# Substitutions in a minibinder against an L7Ae-like ribosomal protein

The target was the 50S ribosomal protein L7Ae-like protein from Bacillota bacterium.

Target sequence: MAISGSECGTSLSVGTKQTKLAIEKGEAVKVFIAGDADAKLVEPIAELCRELGIPLVSVVSMRELGKACGIQVGAAAAAMVRK

Starting binder sequence: SMSLKERIFERAEAILEEMGGERLARAFRRLKEQAKKAGYDFDEEEDEFDEADEQVLRNILEEAVEEAGQEELKEEIWEEIMDEVRELQ

The predicted pose of the binder on its target:
Amino acid sequence: MAISGSECGTSLSVGTKQTKLAIEKGEAVKVFIAGDADAKLVEPIAELCRELGIPLVSVVSMRELGKACGIQVGAAAAAMVRK
Amino acid sequence: SMSLKERIFERAEAILEEMGGERLARAFRRLKEQAKKAGYDFDEEEDEFDEADEQVLRNILEEAVEEAGQEELKEEIWEEIMDEVRELQ
């Protein structure tokens, strides 16, 4: 799976803090979380997505999410944000 | 003046070079750049290096030691890095 931040006026923001901020600012159009990430880091993000109706996608692992974001570093969460 | 994040990542890189050599430090540096391009803000001014920041640093370290073939050093390096994190805060 590949996630592109350049399509249709969106970009990527990688990291649980950056993802949470994008959600809180109303900029996140889709959110991704990794299934092997620490629940303490990703559960608040999942709750916000449910509350705000933001599409949430689970990816099998932090390694796979990082790969989907085009990096070799694992990622616990990422947001597709409108530019 | 350098942000807390910048200082921690700089010190982490120095620890990696000291404990694992130039190849490990080079891998860490490259992976830091990938995280930066993906949106992680290394220049952010924060009072605390929190658990989310630690996860990013941990993930970069894990990939770096794997690339450098030095996975056996990972936990010892991580403890040295975390000692620095606690000292800088």

All structures and outcomes described here were computed, and no affinity was measured.

## Serine in place of Ala38, proline in place of Glu51, serine in place of Gln55 and lysine in place of Glu66

This variant was predicted to weaken binding greatly and could not be placed reliably on the target. In the starting binder, Ala38 lay against target Val14 and Ile71, Gln55 touched target Leu41 and Met62, and Glu51 and Glu66 formed salt bridges with target Lys40 and Arg63, respectively. Reversing the charge beside that arginine may have contributed, but no substitution was isolated.

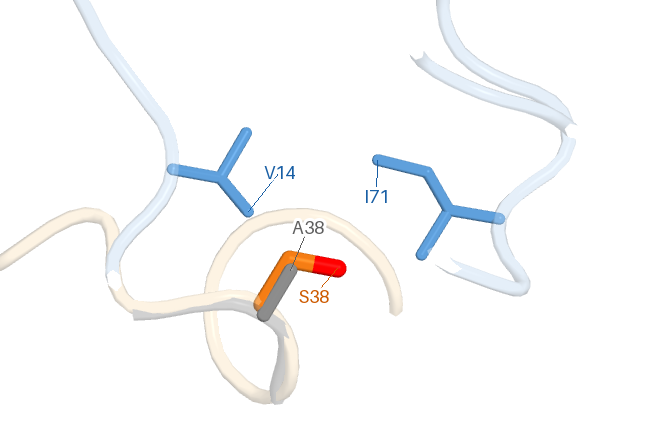
Serine in place of Ala38, overlaid on the earlier pose near target Val14 and Ile71, with the old side chain gray, the new one orange and target residues blue. These views use one predicted model apiece and draw its polar contacts as dashes; the text counts only contacts that most of the models share.

## Proline in place of Glu44 and valine in place of Ile60

The pair was expected to help, and the variant became the parent sequence. Loop residue Glu44 had only grazed target Lys17 and Gln18, and proline made no persistent contact. In helix 3, the smaller valine rested on target Val73 as isoleucine had. These contacts did not explain the gain, though proline may have stiffened the loop.

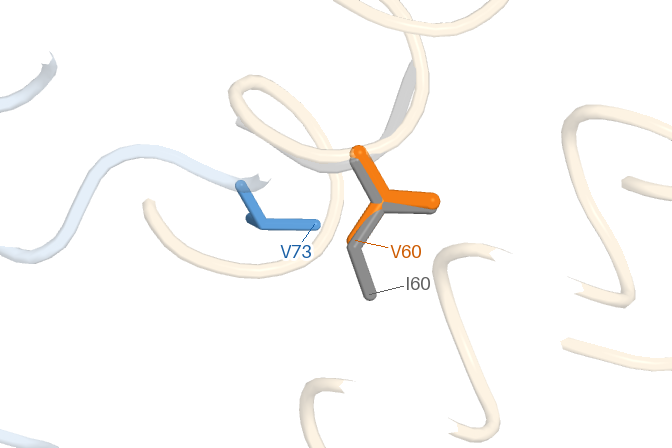
Valine in place of Ile60, beside target Val73.

## Threonine in place of Glu48, leucine in place of Ala52 and proline in place of Glu63

A large loss of binding was predicted, with no dependable model of the complex. Glu48 had lacked a lasting contact, but Ala52 had sat against target Lys17, and Glu63 had paired with target Arg63 and touched target Gln72. Proline may have distorted helix 3, and leucine may have crowded the lysine.

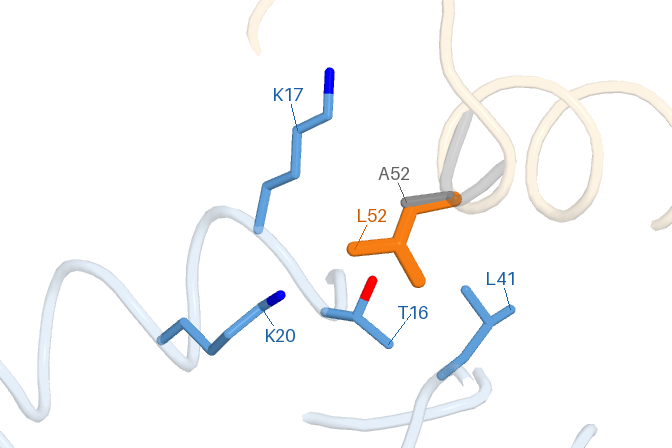
Leucine in place of Ala52, overlaid on the earlier pose near target Thr16, Lys17, Lys20 and Leu41.

## Aspartate in place of Glu48 and methionine in place of Gln55

Although chemically modest, these substitutions were expected to hurt severely, and the binding arrangement became uncertain. Only Gln55 had engaged the target, at Leu41 and Met62. Methionine would seem to suit such nonpolar neighbors, so the contacts left the result unexplained.

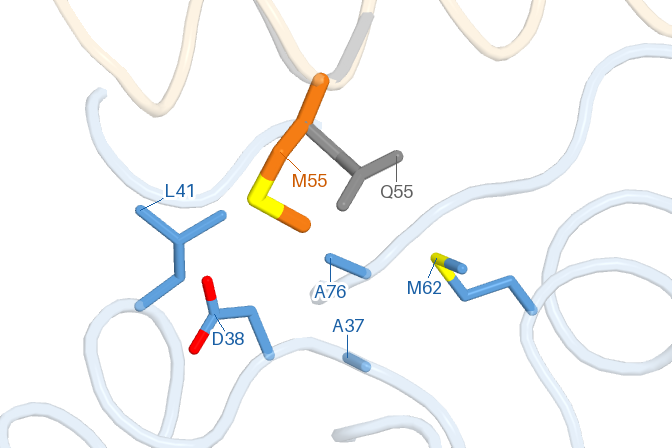
Methionine in place of Gln55, overlaid on the earlier pose near target Asp38, Leu41 and Met62.

## Asparagine in place of Gly39, proline in place of Glu51 and valine in place of Ala68

This combination was predicted to strengthen binding and became the parent sequence. Pro51, early in helix 3, gave up the salt bridge to target Lys40 and merely brushed target Leu41. Asn39 remained at the fringe of the interface and Val68 outside it. The likelier benefit was indirect: the binder's unchanged Tyr40 gained contacts with target Ile71, Val73 and Gly74, while Ala38 left that isoleucine, suggesting that the loop had settled differently.

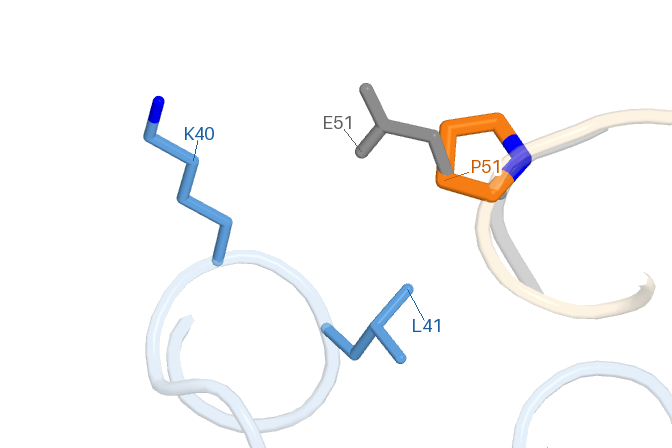
Proline in place of Glu51, near target Lys40 and Leu41.

## Alanine in place of Arg30, leucine in place of Gln34 and histidine in place of Tyr40

Weaker binding was predicted. In helix 2, Ala30 and Leu34 could not supply their predecessors' hydrogen bonds to target Gln72. Tyr40 had covered target Val14, Gly15, Ile71 and Val73 through Ala75 and hydrogen-bonded to the Gly74 backbone, whereas the smaller histidine scarcely reached Val14. Both polar and nonpolar losses probably counted.

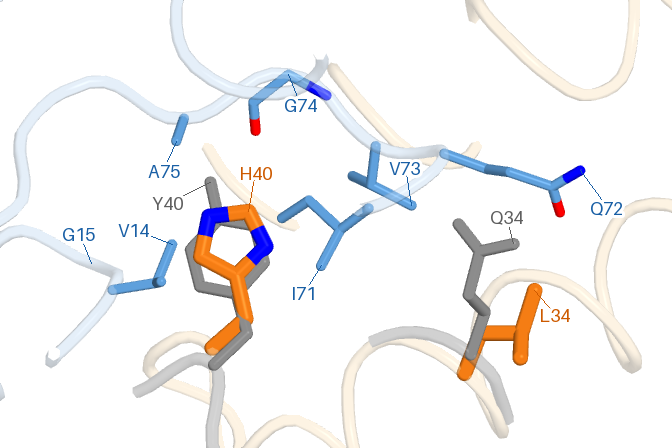
Histidine in place of Tyr40 and leucine in place of Gln34, near target Val14, Gly15 and Ile71 through Ala75.

## Tryptophan in place of Leu31 and isoleucine in place of Asn59

The variant was expected to hurt greatly and yielded no credible complex. Leu31 had fitted against target Gln72 and Val73, where tryptophan may have been too bulky. Asn59 had hydrogen-bonded to the backbone of target Gly74, which an isoleucine side chain cannot do.

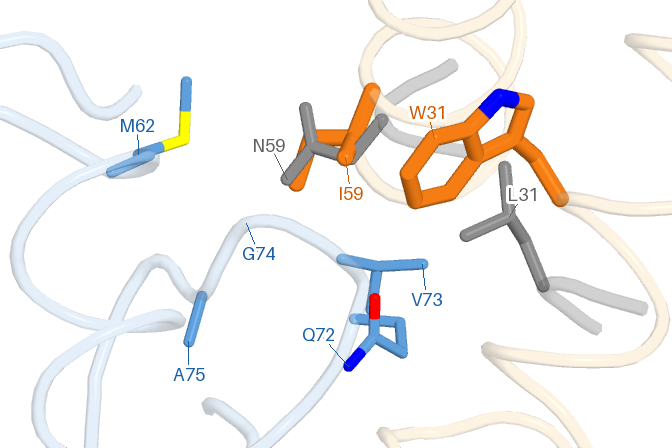
Isoleucine in place of Asn59 and tryptophan in place of Leu31, near target Met62 and Gln72 through Ala75.

## Arginine in place of Leu31, alanine in place of Asp41 and threonine in place of Asp53

Predicted binding weakened sharply, and the binder's position was unresolved. Loop residue Asp41 had hydrogen-bonded to the backbone of target Thr16, Lys17 and Gln18, and Asp53 had formed a salt bridge with that lysine. Removing both carboxylates probably loosened this site, while Arg31 would have brought a long, charged side chain near nonpolar target Val73.

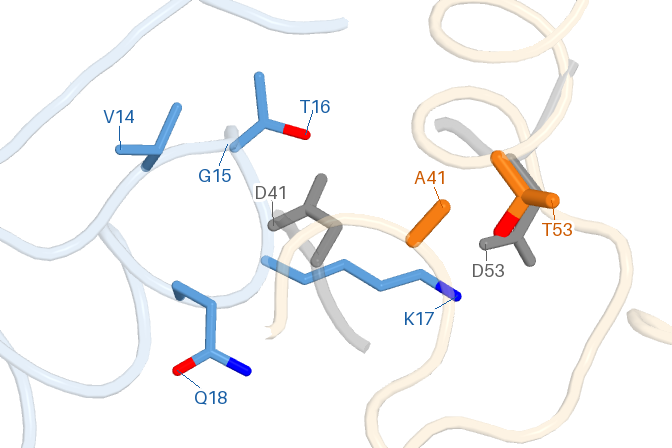
Alanine in place of Asp41 and threonine in place of Asp53, overlaid on the earlier pose near target Val14 through Gln18.

## Aspartate in place of Ala52 and alanine in place of Val60

Little change in binding was predicted, and the parent sequence was kept. Asp52 stayed against target Lys17 and added a hydrogen bond to target Thr16 and a salt bridge to target Lys20. Ala60 still touched target Val73, but binder Glu63 lost contact with target Gln72. Gains and losses may have canceled.

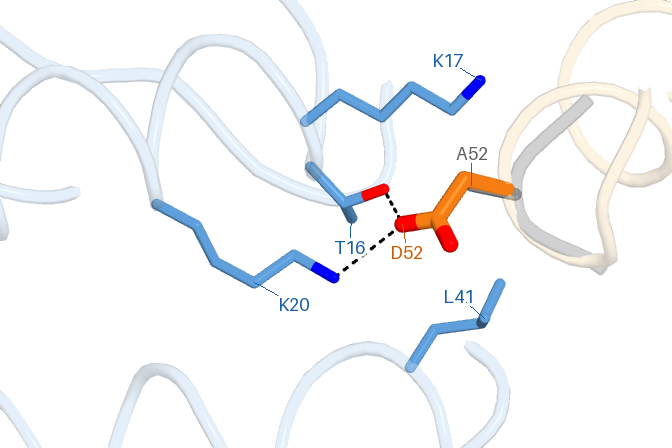
Aspartate in place of Ala52, near target Thr16, Lys17, Lys20 and Leu41.

## Leucine in place of Lys5, alanine in place of Glu10, valine in place of Ala35 and glutamine in place of Glu67

Together these substitutions were expected to help, and they were carried into the parent sequence. Val35 in helix 2 reached target Val73, which alanine had not steadily touched, and Leu5 removed a positive charge near target Lys17. Either could explain the gain, since positions 10 and 67 made little or no contact. The improvement came despite lost hydrogen bonds from binder Arg30 to target Gln72 and from binder Asp41 to target Val14.

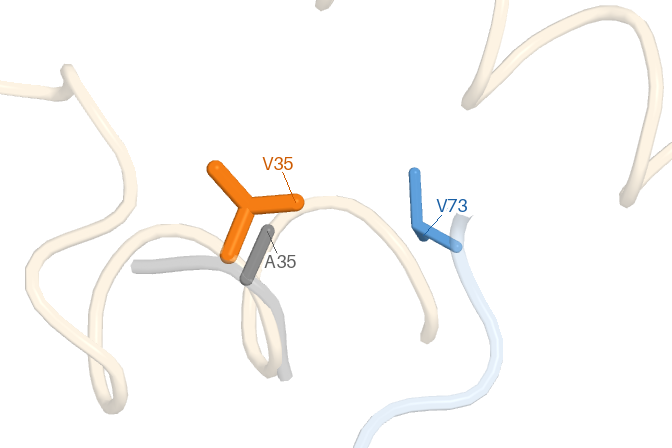
Valine in place of Ala35, beside target Val73.

## Glutamate in place of Asp41, leucine in place of Asp50, arginine in place of Glu63 and glutamine in place of Glu66

The variant was predicted to weaken binding substantially. Leu50 and Gln66 abolished salt bridges to target Lys17 and Arg63, respectively, and the binder's new arginine sat near that target arginine, probably repelling it. Of the three hydrogen bonds Asp41 had made to the target's helical backbone, Glu41 kept only the one to Lys17.

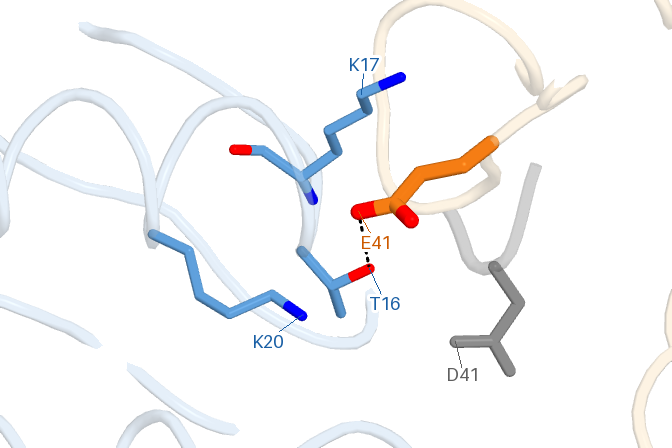
Glutamate in place of Asp41, with the old binder overlaid on the new pose near target Thr16, Lys17 and Lys20.

## Asparagine in place of Val35, aspartate in place of Tyr40 and isoleucine in place of Glu46

These substitutions were expected to hurt. Asp40 made a backbone hydrogen bond with target Val14 and touched target Gln18, but lost the ring's broad nonpolar coverage, the probable main cost. Asn35 still met target Val73, now with a polar group, and Ile46 lost only a faint contact with target Lys17.

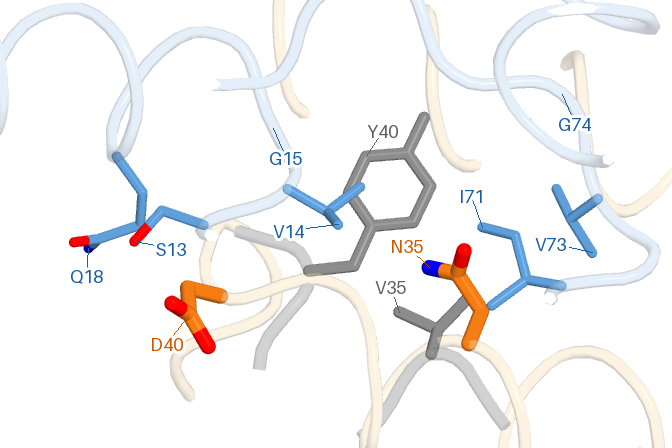
Aspartate in place of Tyr40 and asparagine in place of Val35, near target Val14, Gln18, Ile71 and Val73.

## Arginine in place of Gln34, histidine in place of Asn39, asparagine in place of Tyr40 and glutamine in place of Asp41

Much weaker binding was predicted. Asn40 had no lasting contact, Gln41 only skimmed target Gln18, and Arg34 exchanged the hydrogen bonds to target Gln72 for one to the backbone of target Gly70. His39 leaned on target Val14, apparently too little to offset the loss of both loop anchors.

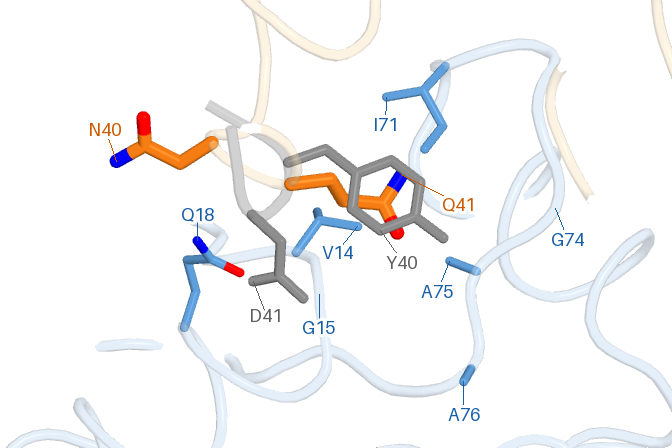
Asparagine in place of Tyr40 and glutamine in place of Asp41, near target Val14, Gln18, Ile71 and Gly74.

## Threonine in place of Ala52 and methionine in place of Val60

The pair was expected to hurt. Thr52 still touched target Lys17, Met60 still touched target Val73, and the binder's loop even gained hydrogen bonds to target Val14 and Gln18. The contacts did not account for the decline, although the larger side chains may have fitted less comfortably.

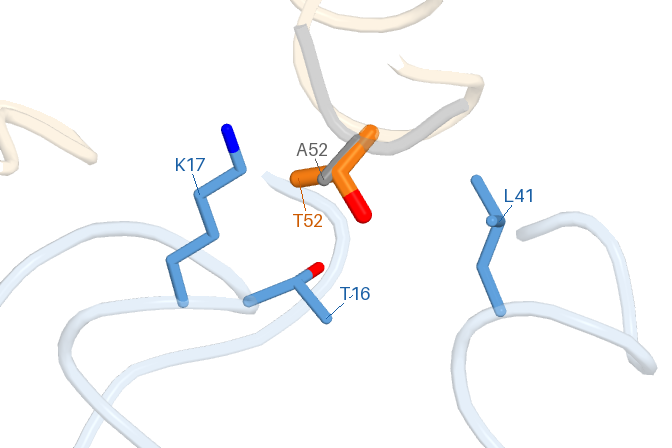
Threonine in place of Ala52, near target Thr16, Lys17 and Leu41.

## Glutamate in place of Asp41 and aspartate in place of Glu66

Both charges were preserved, yet the variant was predicted to weaken binding. Asp66 maintained the salt bridge to target Arg63. Glu41 added a hydrogen bond to target Thr16 but lost the one to the backbone of target Gln18, and binder Tyr40 slipped off target Val73. The longer side chain may have displaced the loop.

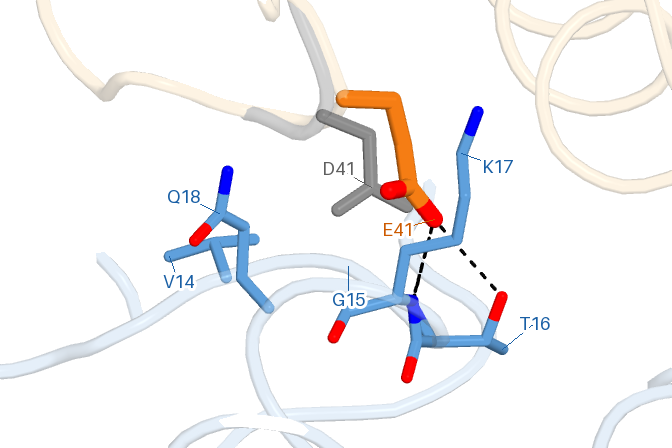
Glutamate in place of Asp41, near target Val14 through Gln18.

## Alanine in place of Glu46, aspartate in place of Glu66 and threonine in place of Gln67

This variant was expected neither to help nor to hurt, and the parent sequence remained. Ala46 and Thr67 shed only marginal contacts with target Lys17 and Gln72, respectively, while Asp66 again paired with target Arg63. Its tolerance here suggested that Glu41 had caused the preceding decline.

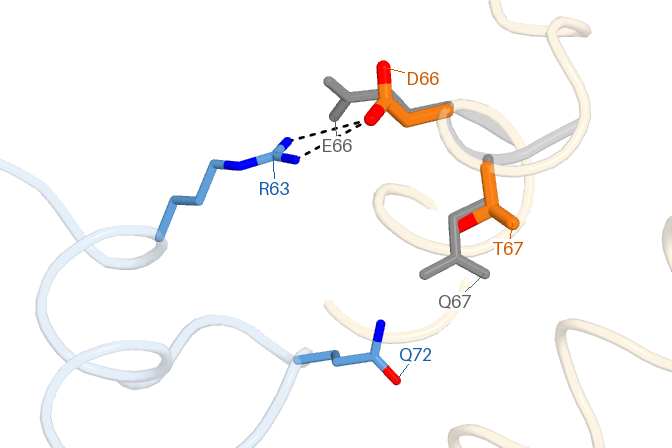
Aspartate in place of Glu66 and threonine in place of Gln67, near target Arg63 and Gln72.

## Serine in place of Gln34, isoleucine in place of Asp41, alanine in place of Pro51 and aspartate in place of Glu63

A steep drop in binding was predicted. Ser34 lost the hydrogen bonds to target Gln72, Ile41 lost those to the target backbone, and binder Tyr40 withdrew from target Val73 and Gly74. Ala51 remained peripheral. These losses apparently outweighed Asp63's new salt bridge to target Arg63 and hydrogen bond to the Gly74 backbone.

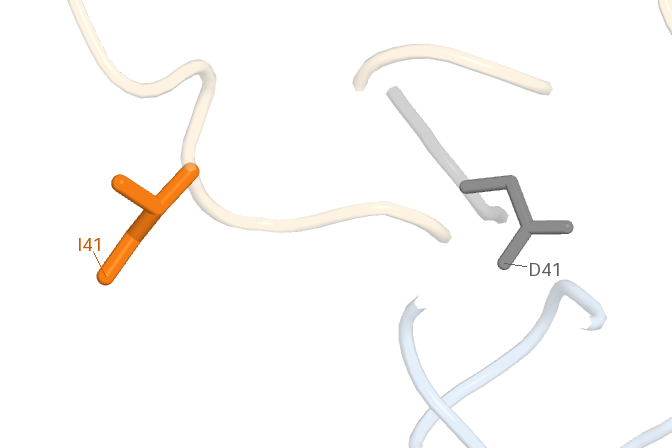
Isoleucine in place of Asp41, with the old binder overlaid on the new pose and no target residue near enough to draw.

## Arginine in place of Gln34, leucine in place of Asp41 and valine in place of Asp50

The combination was expected to hurt severely, and no trustworthy complex emerged. Nonpolar side chains could reproduce neither Asp41's hydrogen bonds to the target backbone nor Asp50's salt bridge to target Lys17. Replacing Gln34 probably also disturbed the hold on target Gln72.

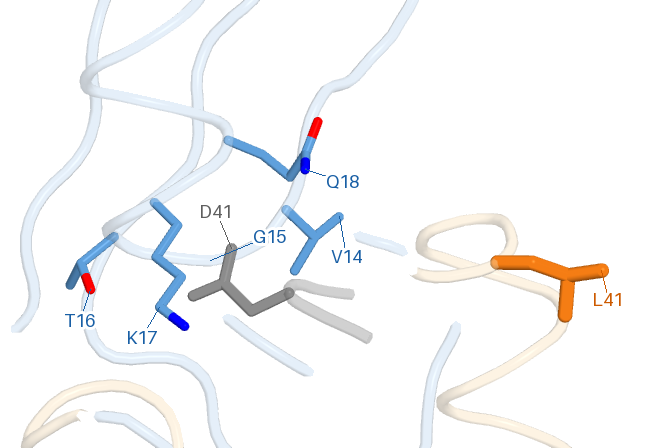
Leucine in place of Asp41, overlaid on the earlier pose near target Val14 through Gln18.

## Final design and target preferences

The best design carried Leu5, Ala10, Val35, Asn39, Pro44, Pro51, Val60, Gln67 and Val68. It was predicted to bind far more strongly than the starting sequence, with a confidently modelled interface.

Final binder sequence: SMSLLERIFARAEAILEEMGGERLARAFRRLKEQVKKANYDFDPEEDEFDPADEQVLRNVLEEAVEQVGQEELKEEIWEEIMDEVRELQ

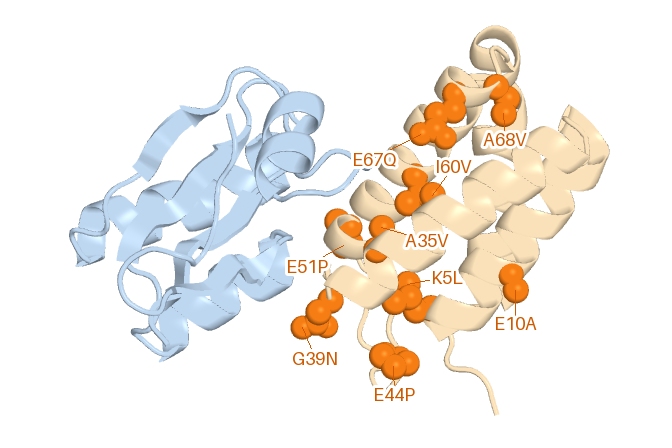
The final complex, with the target pale blue, the binder pale orange and side chains that differ from the start as orange spheres.

Because substitutions came in groups, preferences at single positions remained inferences. The predictions favored two anchors in the binder's loop. Tyr40 spread a large aromatic ring over the patch around target Val14, Ile71 and Val73. Asp41 offered a short carboxylate to the start of the target helix at Thr16 through Gln18, where backbone amides typically lack partners. Every variant replacing either fared worse, even with glutamate at position 41.

Around target Val73, the predictions favored compact nonpolar side chains at binder positions 31, 35 and 60. The binder's amides Gln34 and Asn59 supplied hydrogen bonds to target Gln72 and Gly74, respectively, while Gln55 rested on target Leu41 and Met62. Target Lys17 was matched by binder Asp50 and Asp53, and target Arg63 by either acidic residue at position 66.

The predictions argued against positive charges near those two basic residues, bulky replacements at binder positions 31, 52 and 60, proline in place of Glu63, and new polar contacts gained at the expense of the loop anchors.